# Fitting a minibinder to a glutamine amidotransferase domain

This site asks a binder to cover exposed hydrophobic side chains on a helix and neighboring loops while accommodating the charged groups scattered among them. The target is a glutamine amidotransferase domain-containing protein from Alphaproteobacteria, and the binder has 71 residues. Every structure and binding outcome here comes from a prediction model rather than a measurement.

Target sequence: MHILYLVNALDSPPGVLLDEATRMGASATQIDTVNGRDMGSGDARGVPEAADDFDALVVLGGVMGVYEADKYPFIEESKRLVRHFHDKGKPVMGVCLGSQIVASAFGAPVYRMKEKLSAQEEWGFVPQTWEPAAADDKLLHDAAPELRTMHWHGDTFDLPAEAVRLSTRETCPNQSFRIGEKTYAFQFHLEVTREILDGWSVFRAKALDVPRAEIEKLIEPQIEASLGAQEEFARRTMRRWMELAQK

Starting binder, the first reference: VRRSYTEAFRLFVEVIAMPDDDVSDDDWRELYRAQYPDDDPDDPGFAEFLRAARENFDDPYAIMEALSAAR

Co-folded model of the target and the binder:
């Protein structure tokens, strides 16, 4: 099984989603979408035009907005590739920016939360409500109601007309959805590891111009309480998603 | 030898966690080369990145954007 990862930003590596796939014996191509480079070989290589050489697609996060497609050509390229994987019956998973790219690929608007919602961002390990449709979902049917997932985003989307919503939050209604049987989008960051989160604390502290200890005081108790359960959820979800490529 | 994206991220975190005065041009070059491993050391993209990184030291997203835009 060969999985394509679209890596859109330095601070948004594939994390658990690559680690679990590797442990399961999958091979991977990672494309640095902004620089147009195969991260394994170092060769010049943009977002592929077709799904033909790959069994599944993961689109990762990033600081870009989908509405910045004029500045970032990978956005429209990724949307076309998402549709091509979907039309070929191959699994797709979008994470954070990747989920917004999936939503946009199927015609849904993507916008800053502050334009339509009272909350301007989501940050931290927070709970979400699994919709009734999740109980019948091949990936999510046993997701724990008390599960807290890592969120860090200021953009959101409307649901595509074809989507089945799988999870919601009061502050940001559209958290997870599926299109067809094999195309999934998760607004939250199921890919995070301890190392990724430690780096994000430095990024956030620097960006907000506050001491690192202020960010750590807020996030460290949440990591201790919630990361283990989220990692278990992410590994299980990834394994089940990979199984969809075999059907 | 190919560098993992995790290694480039780790280097970036290490660099931006230091005080500005402690970050050398070689520190920035090591990060640049982790992102562009087959790069020519005389690449004008590094000089532009270095200027942007030093001008925007307190904004890690501006630095990351400059690193991406170097090519």
């Amino acid at each position: 099984m060969h999985i394509l990862y679209l890596v859109n930003a330095l601070d948004s590596p594939p994390g658990v989603l690559l680690d679990e796939a590797t442990r399961m014996g999958a091979s991977a191509t990672q494309i640095d979408t902004v620089n147009g480079r195969d991260m394994g070989s170092g060769d010049a290589r943009g977002v592929p035009e077709a799904a033909d050489d790959f069994d599944a697609l993961v689109v990762l996060g990033g600081v870009m907005g989908v509405y910045e497609a004029d500045k970032y050509p990978f956005i429209e390229e990724s949307k076309r590739l998402v549709r091509h994987f979907h039309d070929k019956g191959k699994p797709v998973m979008g994470v954070c920016l990747g989920s917004q790219i999936v939503a946009s690929a199927f015609g849904a608007p993507v916008y800053r939360m502050k334009e339509k919602l009272s909350a301007q961002e989501e940050w931290g390990f927070v709970p979400q409500t699994w919709e009734p449709a999740a109980a019948d979902d091949k990936l999510l049917h046993d997701a724990a109601p008390e599960l807290r997932t890592m969120h860090w985003h200021g953009d959101t989307f409307d649901l595509p007309a074809e989507a089945v919503r799988l999870s919601t939050r009061e502050t940001c209604p559209n958290q997870s959805f599926r299109i067809g049987e094999k195309t999934y989008a998760f607004q939250f960051h199921l890919e995070v590891t301890r190392e990724i989160l430690d780096g994000w604390s430095v990024f956030r502290a620097k960006a907000l111009d506050v001491p690192r200890a202020e960010i750590e005081k807020l996030i460290e108790p949440q990591i201790e309480a919630s990361l283990g359960a989220q990692e278990e959820f992410a590994r299980r979800t990834m394994r089940r998603w990979m199984e969809l490529a075999q059907k | 030898v190919r560098r993992s994206y995790t290694e480039a991220f780790r280097l970036f975190v290490e660099v931006i966690a230091m005080p500005d005065d402690d970050v050398s041009d070689d520190d920035w070059r090591e990060l640049y080369r982790a992102q562009y491993p087959d790069d020519d050391p005389d690449d004008p993209g590094f000089a532009e990145f270095l200027r942007a990184a030093r001008e925007n030291f307190d904004d890690p997203y501006a630095i990351m954007e400059a690193l991406s835009a170097a090519r």

Each round modifies the reference, the best design so far, and is compared with it.

## Round 1: Arg2 to Lys, Tyr5 to Phe, Arg10 to Lys, Pro60 to Ala

Binder Arg2 touches target Gly42, Arg10 pairs with Glu195, and Pro60 rests on Phe203, Lys206 and Ala207. Binder Tyr5 lies against target Val7, Pro13 and Met39 and hydrogen-bonds to the Ala9 and Leu10 backbone. Predicted affinity decreases sharply. No reliable pose emerges, so the loss cannot be traced to one substitution.

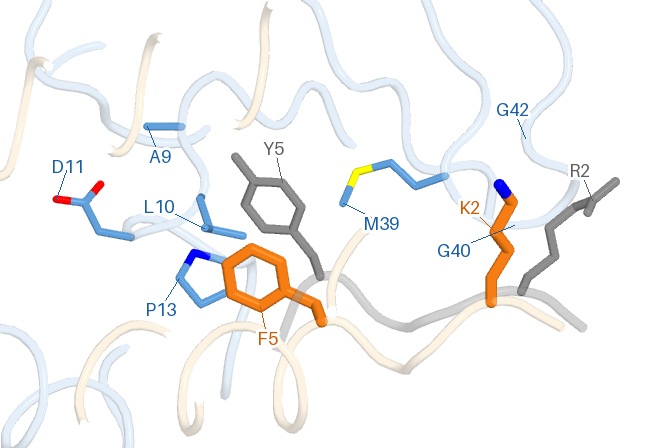
Tyr5 to Phe and Arg2 to Lys near target Leu10, Met39 and Gly42, with old side chains gray, new ones orange and target residues blue. The close-ups each come from a single predicted structure, whose polar contacts are dashed; some don't hold up in repeat predictions, and the text doesn't count them.

## Round 2: Tyr5 to Asp, Met64 to Phe

Binder Tyr5 reaches the target's Leu10 loop from helix 1, while Met64, on helix 4, contacts target Leu10, Asp11 and Phe203. The pair is computed to be unfavorable, and its placement is uncertain. A carboxylate may suit Tyr5's largely nonpolar surroundings poorly, but either substitution could be responsible.

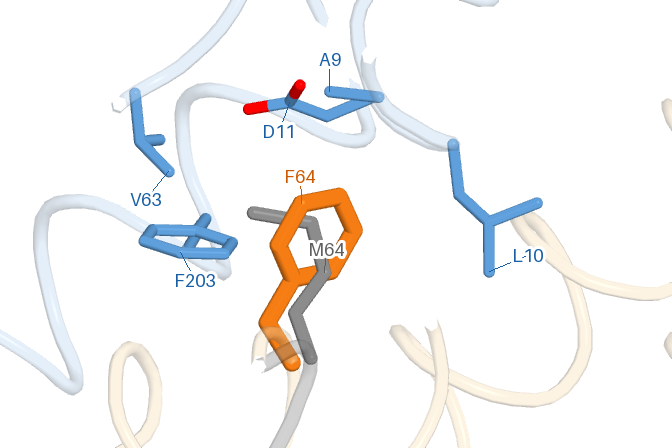
Met64 to Phe beside target Leu10, Asp11 and Phe203.

## Round 3: Ser68 to Ala

Binder Ser68, on helix 4, sits against target Val34. Predicted affinity is essentially unchanged. Alanine only grazes target Val34 and Asn35, suggesting that the hydroxyl contributes little.

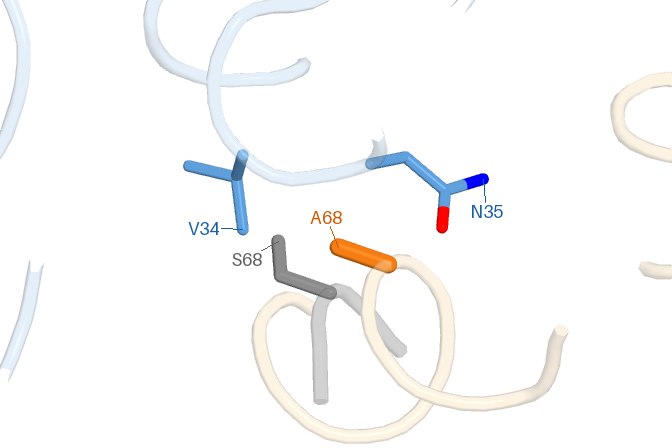
Ser68 to Ala beside target Val34 and Asn35.

## Round 4: Arg3 to Val, Phe9 to Leu

Binder Arg3 brushes target Met39, while Phe9, on helix 1, spans target Leu10, Asp11, Gly199 and Phe203. The variant is less likely to bind, by the model, and has no dependable pose. Leucine may fill the ring's space incompletely, though its effect is not isolated.

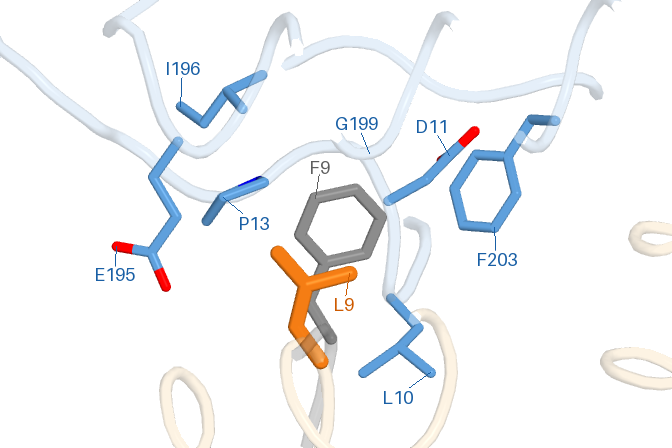
Phe9 to Leu among target Leu10, Asp11, Gly199 and Phe203.

## Round 5: Gln35 to Glu, Met64 to Phe

Binder Gln35, on helix 2, hydrogen-bonds to target Asp32, and Met64 covers target Leu10, Asp11 and Phe203. Together the substitutions are predicted to diminish binding. The pose is unresolved, but glutamate could repel target Asp32, and the phenylalanine is also suspect.

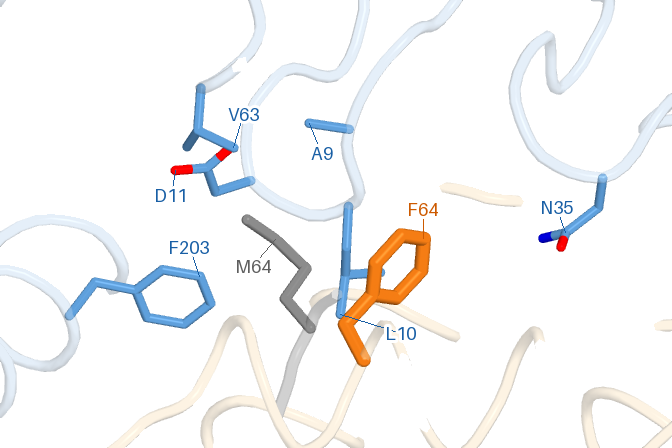
Met64 to Phe with target Leu10, Asp11, Asn35 and Phe203.

## Round 6: Ala8 to Asp, Leu31 to Val, Phe57 to His, Met64 to Asp

Binder Ala8 skims target Leu10, Leu31 has no stable partner, Phe57 leans on target Lys206, and Met64 lies over Leu10 and Asp11. Predicted affinity decreases, with no trustworthy placement. Adding acids near the target's hydrophobic Leu10 and acidic Asp11 is one plausible cost.

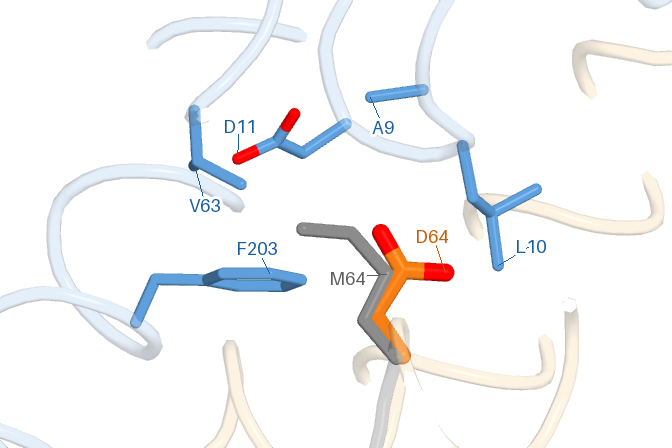
Met64 to Asp near target Leu10, Asp11 and Phe203.

## Round 7: Phe57 to Ala, Met64 to Phe

The binder's loop residue Phe57 contacts target Lys206, and Met64 contacts target Leu10, Asp11 and Phe203. This combination is computed to be unfavorable. Ala57 scarcely reaches target Lys206, which pairs with binder Asp20. Phe64 meets target Ala9 and Leu10 but misses Asp11 and Phe203, perhaps because a rigid ring cannot follow methionine's path.

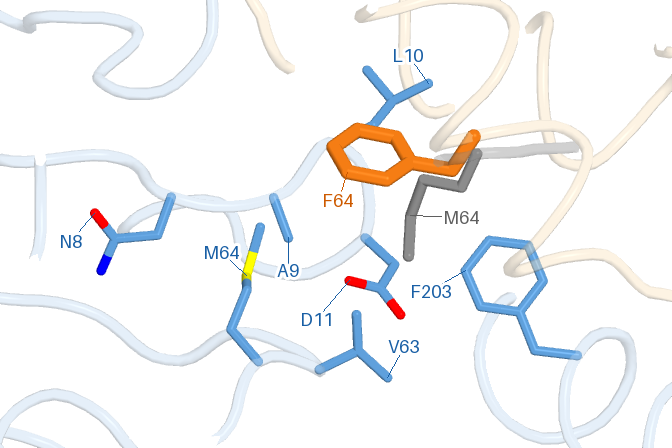
Met64 to Phe amid target Ala9, Leu10, Asp11 and Phe203.

## Round 8: Tyr5 to Ala

Binder Tyr5 contacts target Val7, Ala9, Leu10, Pro13 and Met39, with hydrogen bonds to the loop backbone. This substitution is predicted to boost binding, and the variant becomes the reference.

Alanine gives up those bonds but still touches target Val7, Pro13 and Met39, and its backbone hydrogen-bonds to Gln30. Binder Phe9 trades target Leu10 for Pro13 and Glu195, and binder Asp58 replaces Phe57 at target Lys206, forming a salt bridge. Removing the ring probably lets helix 1 settle into a better position.

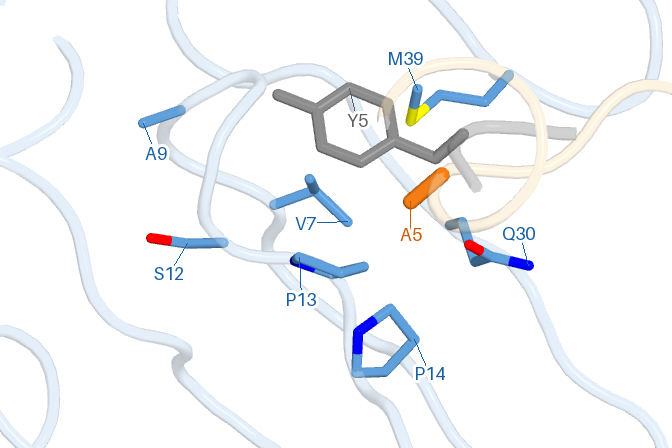
Tyr5 to Ala near target Val7, Pro13, Gln30 and Met39.

## Round 9: Ala17 to Leu, Asp58 to Ser

Binder Ala17 touches target Val202, and Asp58 pairs with target Lys206. The model makes this variant less likely to bind. Leucine extends to target Arg212, but serine barely reaches Lys206. The lost salt bridge may outweigh the added packing, or leucine itself may fit poorly.

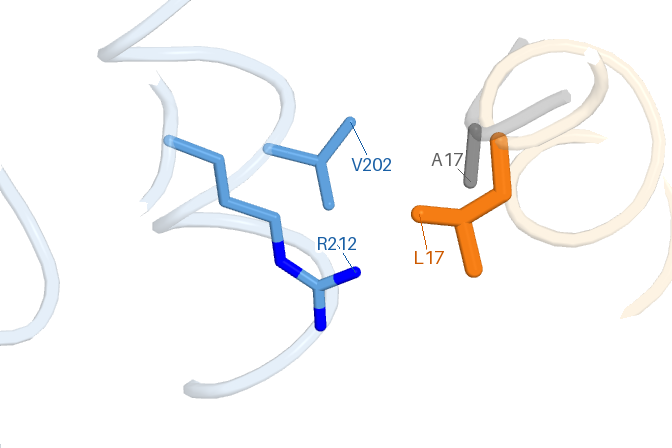
Ala17 to Leu beside target Val202 and Arg212.

## Round 10: Arg3 to Ser, Ser4 to His, Arg10 to Lys, Met64 to Phe

Binder Arg3 and Ser4 lie loosely near target Met39, Arg10 pairs with target Glu195, and Met64 contacts Leu10 and Asp11. Predicted affinity decreases steeply. Lys10 keeps the salt bridge, Ser3 and His4 contribute little contact, and Phe64 again shifts toward target Ala9. The binder's Ala5 and Asp58 lose their bonds to target Gln30 and Lys206, suggesting a wider disturbance. Phe64 recurs in unfavorable variants but is never tested alone.

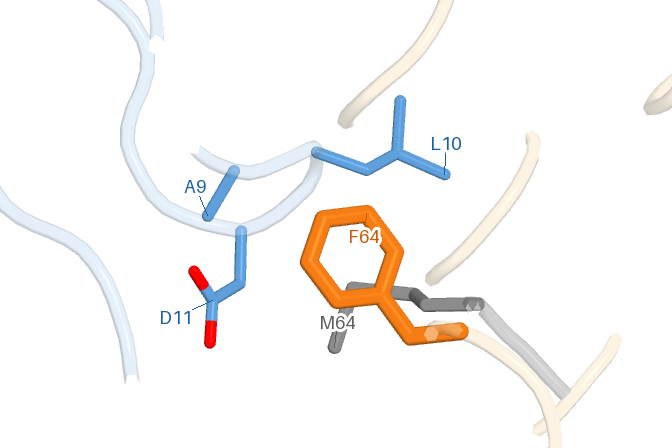
Met64 to Phe against target Ala9, Leu10 and Asp11.

## Round 11: Met18 to Gln, Arg71 to Gln

Binder Met18 has no persistent target contact, while the terminal Arg71 sits close to target Arg37. The pair is computed to be favorable and is carried forward. Gln18 stays off the interface, and Gln71 lightly touches target Arg37. Elsewhere, binder Tyr61 gains a hydrogen bond to target Asp11, and contacts around Phe203 rearrange. Relief of repulsion between the arginines is a plausible cause, although Gln18 may contribute.

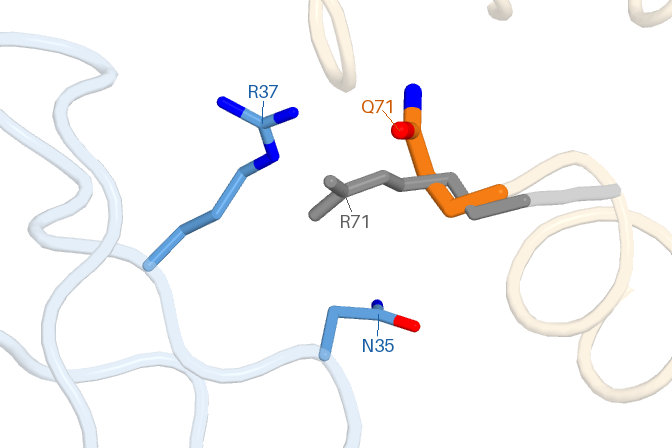
Arg71 to Gln near target Asn35 and Arg37.

## Round 12: Arg3 to Met, Phe9 to Leu, Ile16 to Leu, Asp58 to Pro

Binder Arg3 grazes target Met39, and Phe9 nestles among target Asp11, Pro13, Ile196, Gly199 and Trp200. Binder Ile16 covers target Val202, Phe203 and Lys206, the partner of Asp58. The set is predicted to diminish binding greatly, and no convincing pose remains. Reshaping hydrophobic contacts while removing a salt bridge may be too much at once.

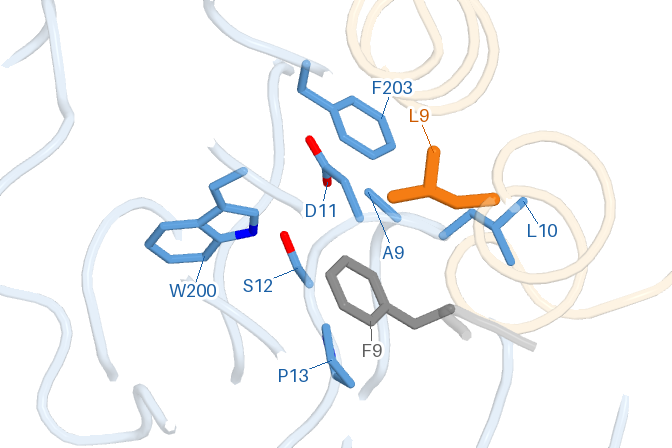
Phe9 to Leu, overlaid on the reference pose, near target Asp11, Pro13 and Trp200.

## Round 13: Glu65 to Asp

Binder Glu65, on helix 4, forms a salt bridge with target Lys71. Predicted affinity holds about level, and the reference stays. The shorter aspartate makes no steady contact, so this ion pair appears to be worth little.

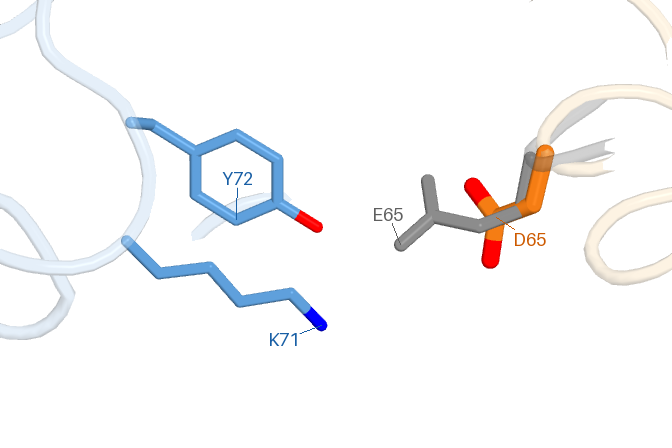
Glu65 to Asp near target Lys71 and Tyr72.

## Round 14: Arg2 to Tyr, Val15 to Ile, Gln35 to Lys, Ser68 to Ala

Binder Arg2 and Val15 lack steady contacts, Gln35 hydrogen-bonds to target Asp32, and Ser68 brushes target Val34 and Asn35. Predicted affinity increases, and all four substitutions enter the reference.

Lys35 forms a salt bridge with target Asp32 and a hydrogen bond to Asn35, which also bonds to the Ala68 backbone. Tyr2 just reaches target Gly40, Ile15 remains off the interface, and binder Tyr61 loses target Asp11 and Phe203. Charge complementarity at Asp32 is an attractive explanation, but the lysine is not tested separately.

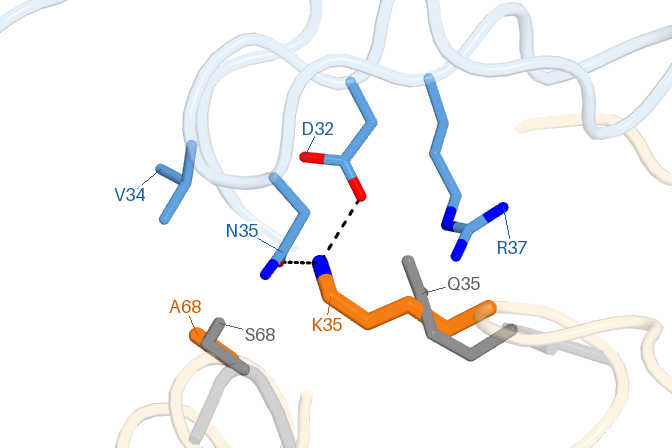
Gln35 to Lys and Ser68 to Ala beside target Asp32, Val34 and Asn35.

## Round 15: Arg3 to Ala

Binder Arg3 makes glancing contact with target Met39 and Gly40. The substitution is computed to be roughly neutral and is not kept. Alanine still skims target Met39, and the long charged side chain seems dispensable.

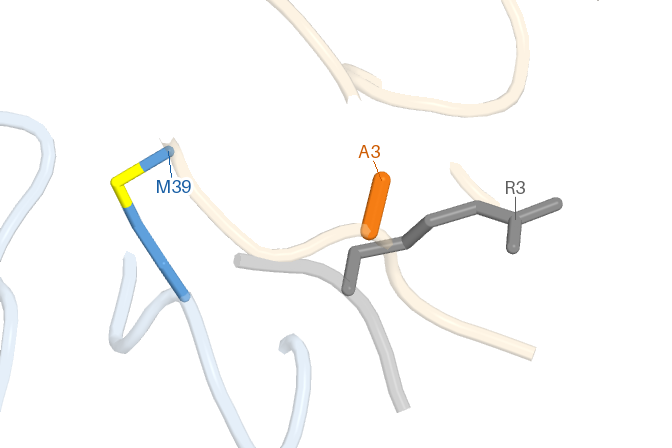
Arg3 to Ala next to target Met39.

## Round 16: Ala5 to Leu, Val13 to Lys, Asp58 to Trp, Leu67 to Tyr

Binder Ala5 fits against target Val7, Pro13 and Met39, and Val13 against Gly199 and Phe203. Binder Asp58 pairs with target Lys206, while Leu67 grazes Leu10. By the model, the variant is far less likely to bind, and it cannot be placed with confidence. Crowding at binder position 5, charge on a hydrophobic patch and the loss of Asp58 could each contribute.

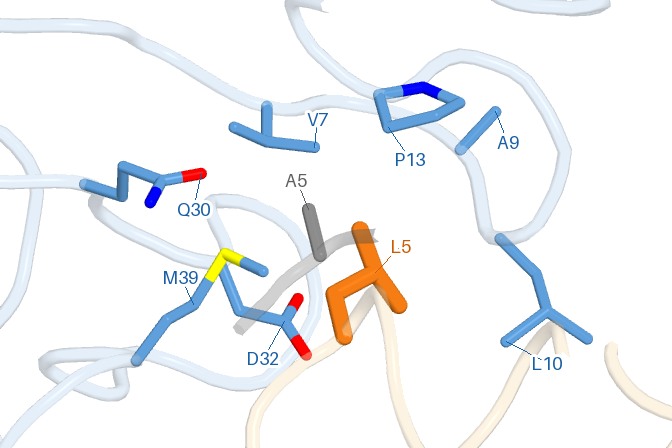
Ala5 to Leu among target Val7, Pro13, Gln30 and Met39.

## Round 17: Ala5 to Gln

Binder Ala5 touches target Val7, Pro13 and Met39, with its backbone bonded to Gln30. This single substitution is predicted to diminish binding severely. Glutamine adds target Leu10 and Pro14 and restores tyrosine's hydrogen bonds to the Ala9 and Leu10 backbone, but the Gln30 bond disappears. The richer contacts do not explain the loss, though a longer side chain may keep helix 1 from seating closely.

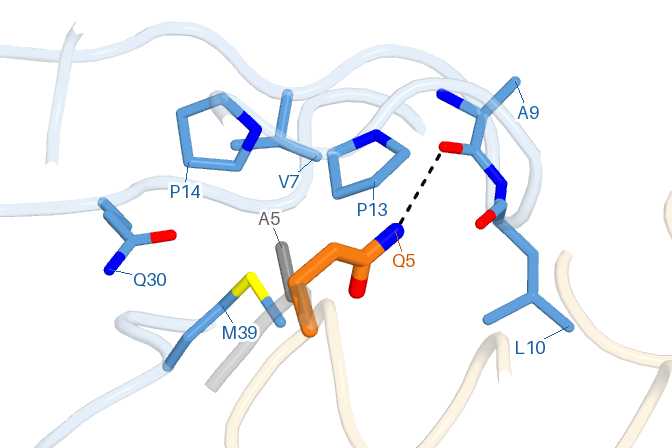
Ala5 to Gln among target Val7, Ala9, Leu10, Pro13 and Met39.

## The resulting design

The best design comes from round 14 and carries Arg2 to Tyr, Tyr5 to Ala, Val15 to Ile, Met18 to Gln, Gln35 to Lys, Ser68 to Ala and Arg71 to Gln. Its predicted affinity is far above the starting binder's, and its interface is modelled with confidence.

Final sequence: VYRSATEAFRLFVEIIAQPDDDVSDDDWRELYRAKYPDDDPDDPGFAEFLRAARENFDDPYAIMEALAAAQ

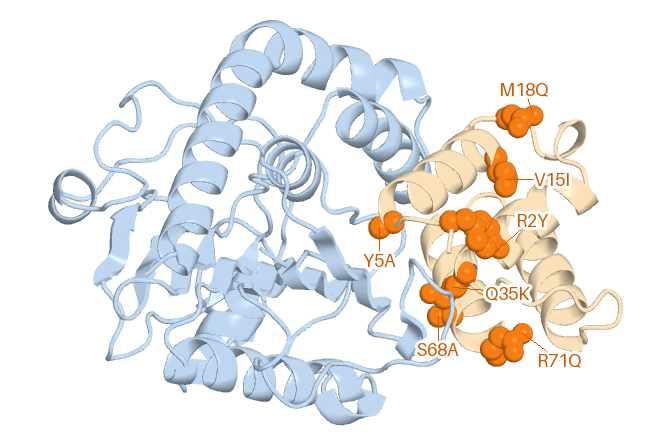
The final complex, with the target pale blue, the binder pale orange and side chains that differ from the start as orange spheres.

## What this target wants

The predictions favor a small side chain at binder position 5, against target Val7, Pro13 and Met39. Alanine outperforms both tyrosine and glutamine in single substitutions, despite their side-chain hydrogen bonds.

The modelled interface rests on hydrophobic binder residues. Phe9, Phe12, Val13, Ile16 and Pro60 surround target Phe203, while Met64 covers target Leu10 and Asp11. Keeping an aromatic ring at position 9 and a flexible nonpolar chain at 64 looks prudent, although their replacements always come with other substitutions.

Around the rim, the favored designs place binder Lys35 at target Asp32, Asp58 at Lys206, Arg10 at Glu195 and a neutral Gln71 near Arg37. Binder positions 3, 65 and 68 tolerate the shorter side chains tried singly. The predictions argue most clearly against bulk at position 5, and more tentatively against charges on the hydrophobic patch and like charges facing each other across the interface.